Student: Which surface of the target does this 94-residue minibinder cover? The target is a DUF3168 domain-containing protein from Hyphomicrobiales.

Target sequence: MRTQGRRSMLEPTLALQTAIRTAVVNAPGVMALLEDDPSRVRAGSTKPDKTPAIIMSDGNTALHGHDYTSQRTAWVYLDLHIWTLDAGEDAAKEIAGAVTAALDKPMRIEGGECDHFRITASRFPRDPTPGYGHGVLSVEALIRWIV

Starting binder: SDEEKDWEEYQKELNDLMNEALDEIDKIVKKYKNKEISDEELIKKVIELFKEIQEKHKEILKKFEEKGVYFEEFGEEEPGGLGIQARFILNMAQ

Predicted starting complex, target first:
């Protein structure tokens, strides 16, 4: 007999990225710092052509091994990279603060659960190119769904 | 290494797919905020978009599988979850 509990959720990294981006682009405090341009929040792995910008990294997803329950879980780890020019590291810190505030809430996925969502670290590496500011917010989430 | 290059290529394809999806979500939300579509129409359009994204993701995985490269699989297909993600987008747009 065929199992009826198939899931329709996007891949866990894509689902988390979609949720994060949605929260960020609907946060007025963040959008004011991004020139009200949601296209400045993208997925990627390199410096953007346009600054200021928030780049959601490609991430790392770890599935749990086989289990006997009807549930599936995945740990998703990704970085949010903040890139600025001209105003440098101070601007990156300001955007990081706004993003942290925008994400300071439970991440909701009703057909699945986000059992854990946290910004675990922030850092502001110096970029060798003069004028660039760079912020990195490390994110981890535990996403669980029923199969 | 070849494994690192395959992983980087896969991640680039996922990033491109994600950015495509975000651009489409922005168009749908813009129409909604302009009152051109209803709550129900937004939900339907986002679900249809996510189904297309799922199929494109399967195509990406198949391309690598044909080369003998396998990435981590996510469970069997599930009904219902795309509607919840679409409703989250609606709620945040309100």

Tutor: It covers one face of a helix and the neighbouring strands and loops, where hydrophobic patches lie among polar and charged side chains. Every structure and outcome here is computed, with no experiment behind it.

Student: How do E72R and E77L alter the way the binder recognises the target?

Tutor: Predicted recognition worsens, so the start remains our reference, the best design so far. In the binder's long loop, Glu72 rests against target Leu63, while Glu77 grazes target Gly5, Arg6 and Arg7. Removing acids near arginines may be unfavourable, but the variant has no reliable bound structure to inspect.

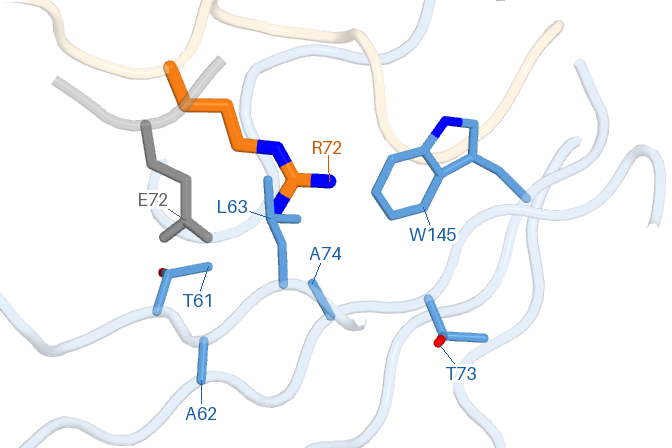
E72R overlaid on the reference pose near target Leu63 and Trp145, with the old side chain gray, the new one orange and target residues blue. Here and below, any dashes link polar atoms that lie close in one sampled model; the description keeps to bonds found in a majority of the models.

Student: Will the target be bound less tightly after E77D alone?

Tutor: Yes, less tightly, by prediction. Aspartate keeps the charge but shortens the side chain, so reach may matter. Still, Glu77's faint contacts explain little, and the variant's placement is uncertain.

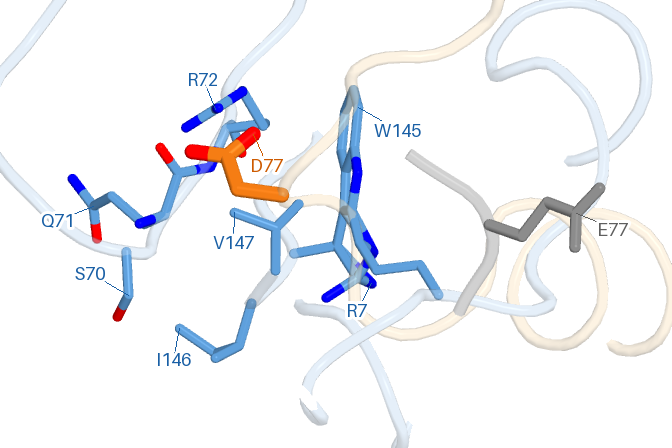
E77D overlaid on the reference pose, near target Arg7 and Val147.

Student: Do L82T and F88I improve affinity?

Tutor: Yes, predicted affinity improves greatly, making this the reference. Binder Leu82 has no lasting contact, whereas Thr82 hydrogen-bonds through its backbone to target Glu110. Binder Phe88 lies against target Thr22, which Ile88 only brushes. The binder's Ile84 and Gln85 also gain packing against target Arg108 and Ala19, respectively. Less bulk may let the third helix settle in, though neither edit can take sole credit.

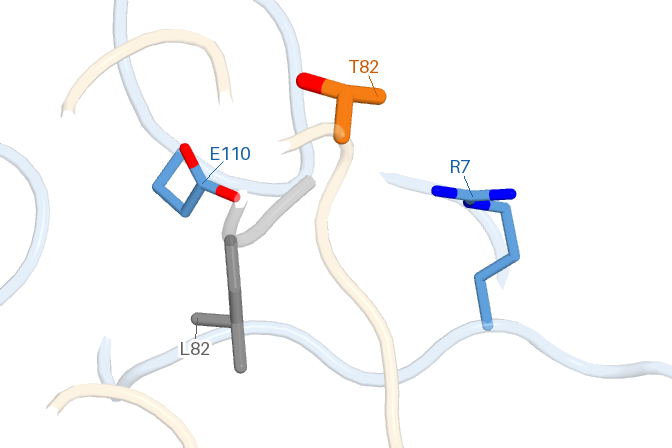
L82T near target Arg7 and Glu110, with the old binder overlaid on the new pose.

Student: Does the variant with N15M and I84V outperform that reference?

Tutor: No, it is predicted to underperform. Binder Met15 still touches target Ala43 and Gly44 but lacks Asn15's hydrogen bond to target Asp58. Binder Val84 keeps the backbone bond to target Glu110 but loses Ile84's packing there. A backbone bond from binder Glu78 to target Ser8 also disappears. Any of these could contribute.

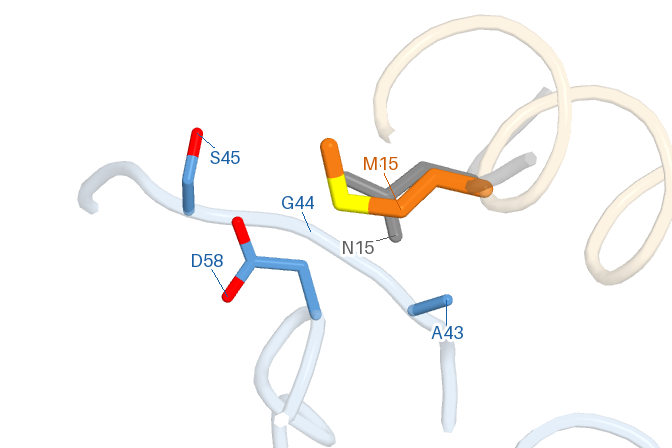
N15M beside target Ala43, Gly44 and Asp58.

Student: I'm worried D26N and M92V might wreck binding. Should I be?

Tutor: Yes, binding is predicted to worsen sharply, with no dependable pose. Binder Asp26 forms a salt bridge with target Arg21, which neutral asparagine cannot reproduce. Binder Met92 touches target Asn26, and its replacement, valine, suits helices less well. The two effects cannot be separated.

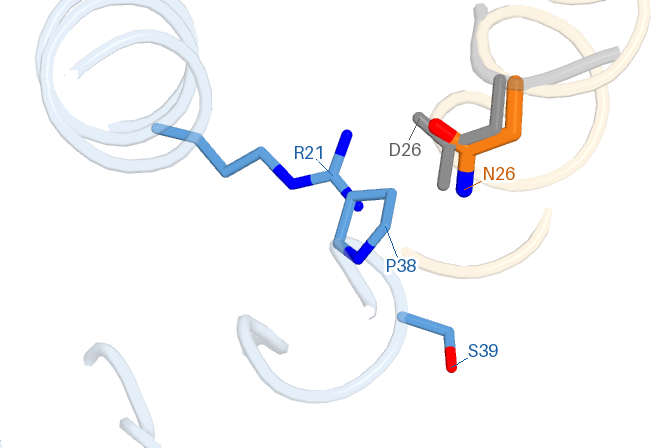
D26N overlaid on the reference pose, near target Arg21 and Pro38.

Student: Is the I47N variant worth synthesizing for tighter binding?

Tutor: No, it is expected to bind worse. Neither residue makes a lasting target contact, so the interface offers no explanation. Asparagine might destabilise the binder's second helix.

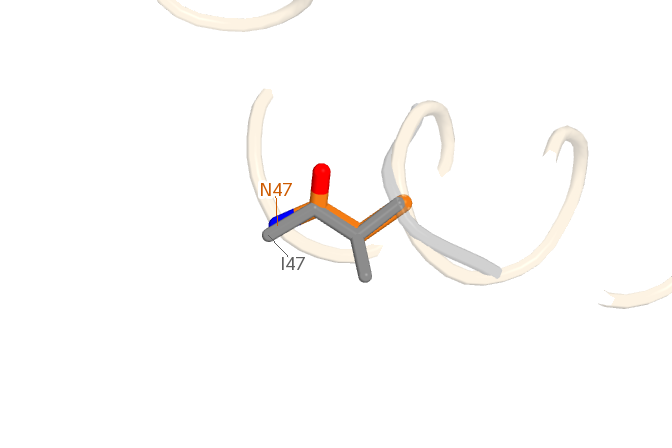
I47N, with no target residue close enough to draw.

Student: What do G75Y and E78Y do to recognition?

Tutor: Modelled recognition worsens. Binder Gly75 skims target Arg6 and Val147, while Tyr75 lies against target Ser8 and Leu10. Binder position 78 trades its backbone bond to Ser8 for packing and a hydrogen bond with target Glu110. Fitting these rings may strain the loop more than the new contacts repay.

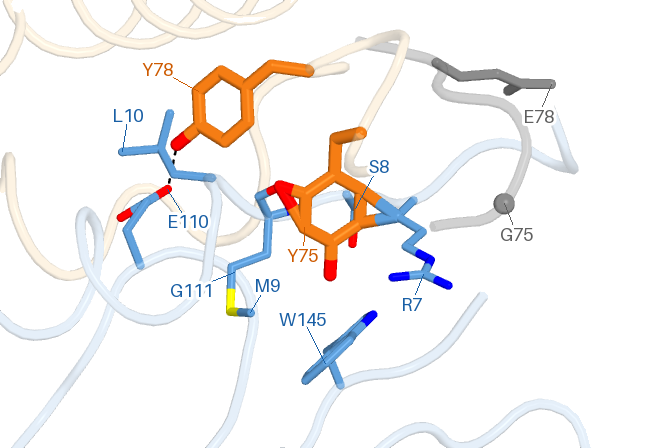
G75Y and E78Y near target Ser8, Leu10 and Glu110, with the old binder overlaid on the new pose.

Student: Will I53A loosen the hold on the target?

Tutor: Yes, the predicted hold is far looser. Ile53, in the binder's second helix, meets target Leu10, and the alanine variant cannot be placed reliably. A methyl group probably leaves that hydrophobic contact unfilled.

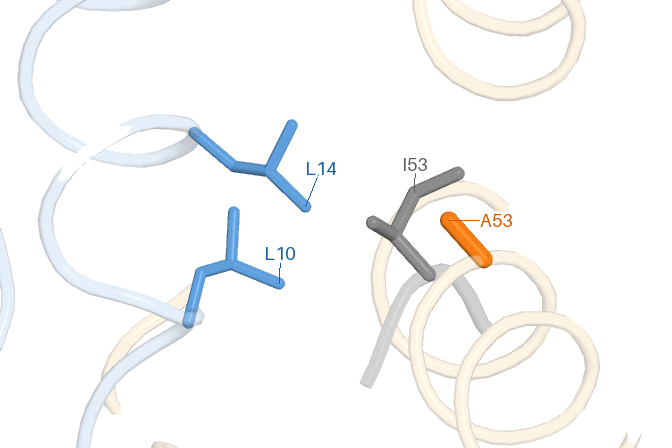
I53A near target Leu10 and Leu14.

Student: Can you tell me whether D23Q with I53T improves affinity?

Tutor: No, computed affinity drops steeply, and no convincing complex emerges. Glutamine lacks the charge for binder Asp23's salt bridge to target Arg42, while threonine offers target Leu10 less hydrophobic surface. That fits the I53A result, but leaves the salt bridge's own contribution unknown.

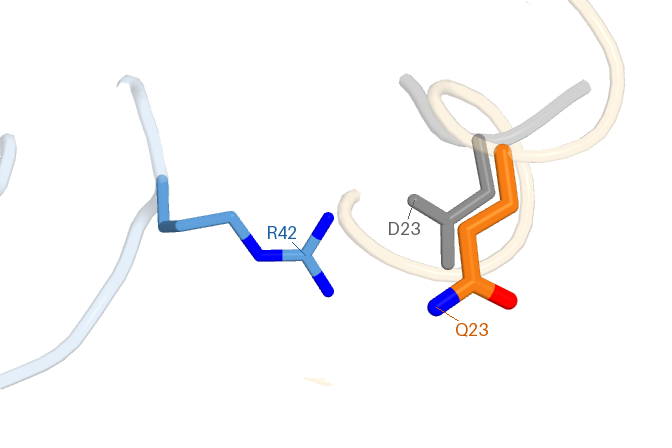
D23Q overlaid on the reference pose, beside target Arg42.

Student: Is it correct that the M92A variant outperforms the reference?

Tutor: Correct, by a large predicted margin, and it becomes the reference. Binder Met92 and Ala92 both touch target Asn26, so the contacts alone don't explain it. Alanine favours helices and may fit this spot more easily than a long, flexible side chain.

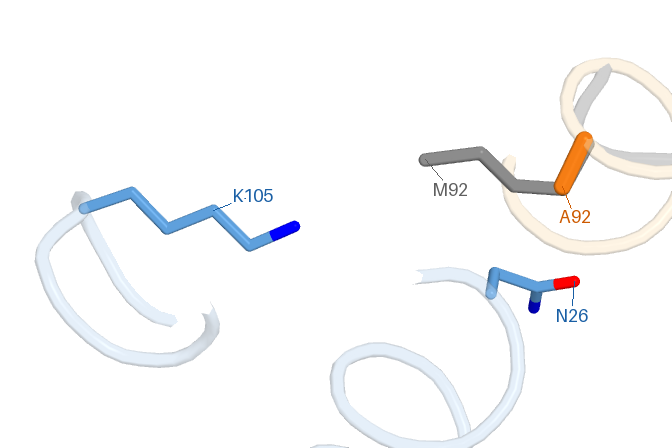
M92A near target Asn26 and Lys105.

Student: Should I worry that Q11E and L22Y will damage binding?

Tutor: No, they are predicted to enhance it, and both carry forward. Binder Leu22 leans on target Arg21. Tyr22 keeps that contact, adds packing with target Thr18 and Met56, and hydrogen-bonds to target Gln17 and Thr18. A ring bearing a hydroxyl plausibly suits this partly polar patch. Binder Glu11, like Gln11, touches target Asp58, but now brings like charges together. The pose also shifts, costing binder Asn15 its bond to Asp58. Tyrosine looks the likelier contributor, though no variant isolates it.

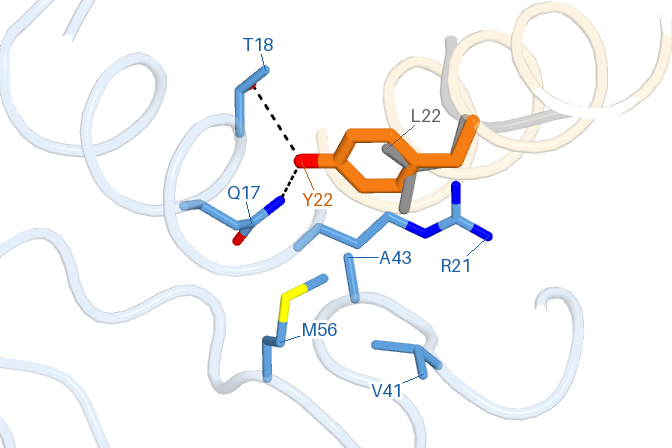
L22Y among target Gln17, Thr18, Arg21 and Met56.

Student: Would L61E with E78D be worth making for tighter binding?

Tutor: Probably not; predicted binding is about unchanged, so the reference stays. Binder position 61 has no persistent target contact either way. Binder Asp78 packs against target Ser8 and makes a backbone hydrogen bond to it, where Glu78 only grazes it, yet the pair brings no clear gain.

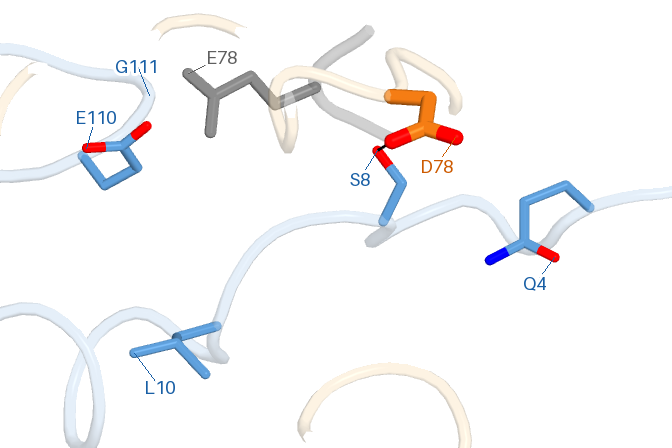
E78D near target Ser8, Leu10 and Glu110.

Student: How do E76D and Q85V affect recognition?

Tutor: Predicted recognition becomes much worse. Binder Gln85 hydrogen-bonds to target Thr22 and the backbone of target Arg108, and valine loses both bonds. The pose moves, and binder Thr82 loses a hydrogen bond to target Glu110. Binder position 76 swaps glancing contacts with target Arg6 and Val147 for a backbone bond to target Ser8. The broken polar network is a likely cause, though E76D may contribute.

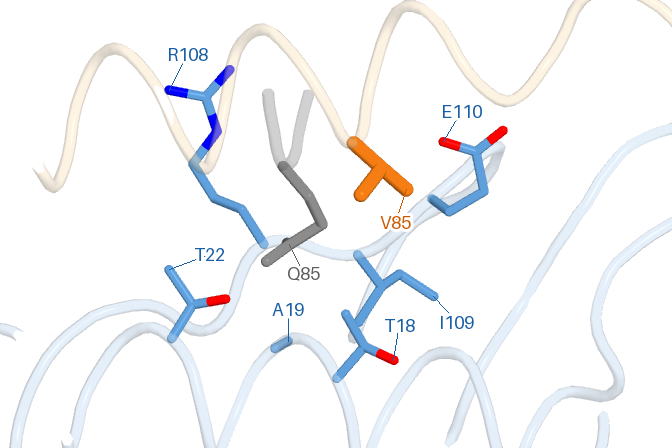
Q85V near target Thr22, Arg108 and Glu110.

Student: Is the target held less tightly after N19Q and I88Y?

Tutor: Yes, far less tightly in the prediction, with no trustworthy pose. Binder Asn19 hydrogen-bonds to the backbone of target Ala43, and glutamine may overshoot. Binder Ile88 sits against target Thr22, where tyrosine may be too bulky. Either or both could be responsible.

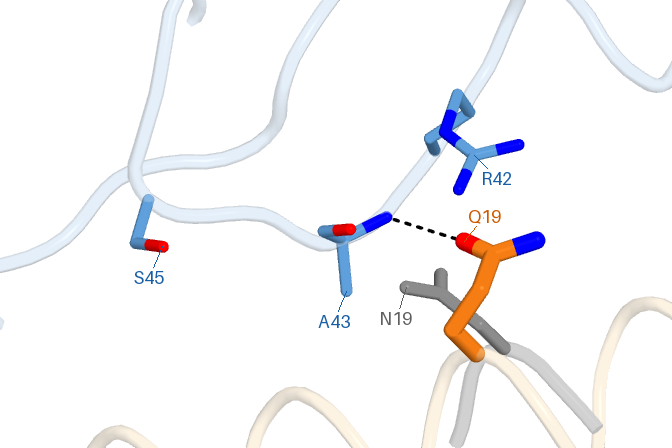
N19Q near target Arg42, Ala43 and Ser45.

Student: Does affinity improve with E73L and A92L?

Tutor: No, modelled affinity drops. Binder Leu73 gives up Glu73's light contact with target Gln4, Gly5 and Arg6. Binder Leu92 still meets target Asn26, but the pose shifts: binder Ile88 leaves target Thr22, and binder Phe74 loses its backbone bond to target Trp145. This fits a preference for a small residue at 92 without proving it.

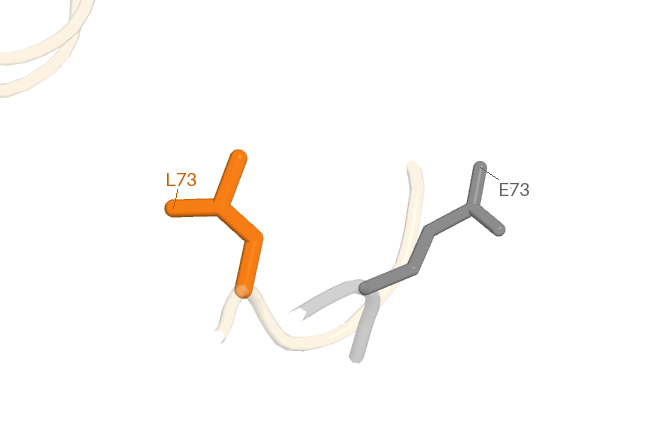
E73L, with the old binder overlaid on the new pose and no target residue close enough to draw.

Student: Is it fair to say that N15H with Q85L outperforms the reference?

Tutor: No, it is predicted to underperform. Binder His15 keeps Asn15's packing and adds a hydrogen bond to target Asp58, but binder Leu85 lacks glutamine's bonds to target Thr22 and Arg108. In the shifted pose, binder Tyr22 also loses its bond to target Gln17. Both hydrophobic replacements at 85 suggest the amide matters, though each has a companion edit.

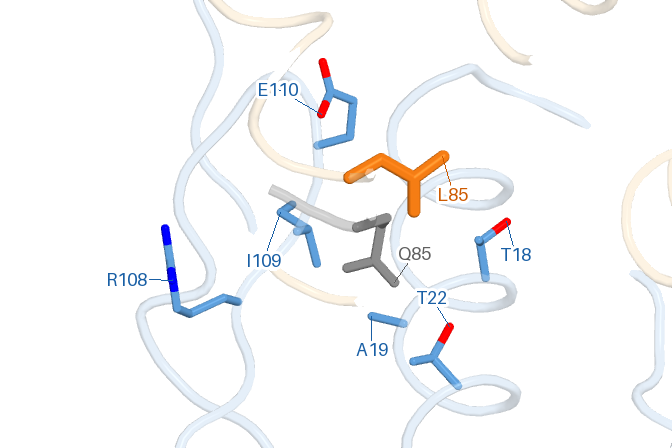
Q85L near target Thr18, Thr22 and Glu110.

Student: Which design is best overall?

Tutor: The one carrying Q11E, L22Y, L82T, F88I and M92A. It has a confidently modelled interface and is predicted to bind far better than the start.

Its sequence: SDEEKDWEEYEKELNDLMNEAYDEIDKIVKKYKNKEISDEELIKKVIELFKEIQEKHKEILKKFEEKGVYFEEFGEEEPGGTGIQARIILNAAQ

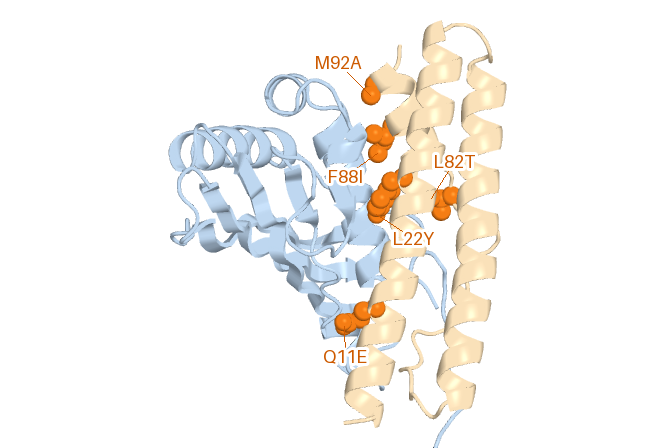
The whole final complex, with the target pale blue, the binder pale orange and side chains that differ from the start as orange spheres.

Student: What does this target want from a binder?

Tutor: On the binder's first helix, the predictions favour Tyr22 against target Gln17, Thr18 and Arg21, a short amide at 19 for the backbone of target Ala43, and acids at 23 and 26 facing target Arg42 and Arg21. On the second, they favour keeping hydrophobic isoleucines at 47 and 53.

Around the third helix, they favour Thr82 bonding to target Glu110, Gln85 bridging target Thr22 and Arg108, a medium-sized hydrophobic residue at 88 and alanine at 92. Several of these preferences rest on paired edits.

They argue against hydrophobic residues at 85, extra bulk at 88 or 92, shortening Glu77, and adding tyrosines at 75 and 78 together, even where the change makes new contacts.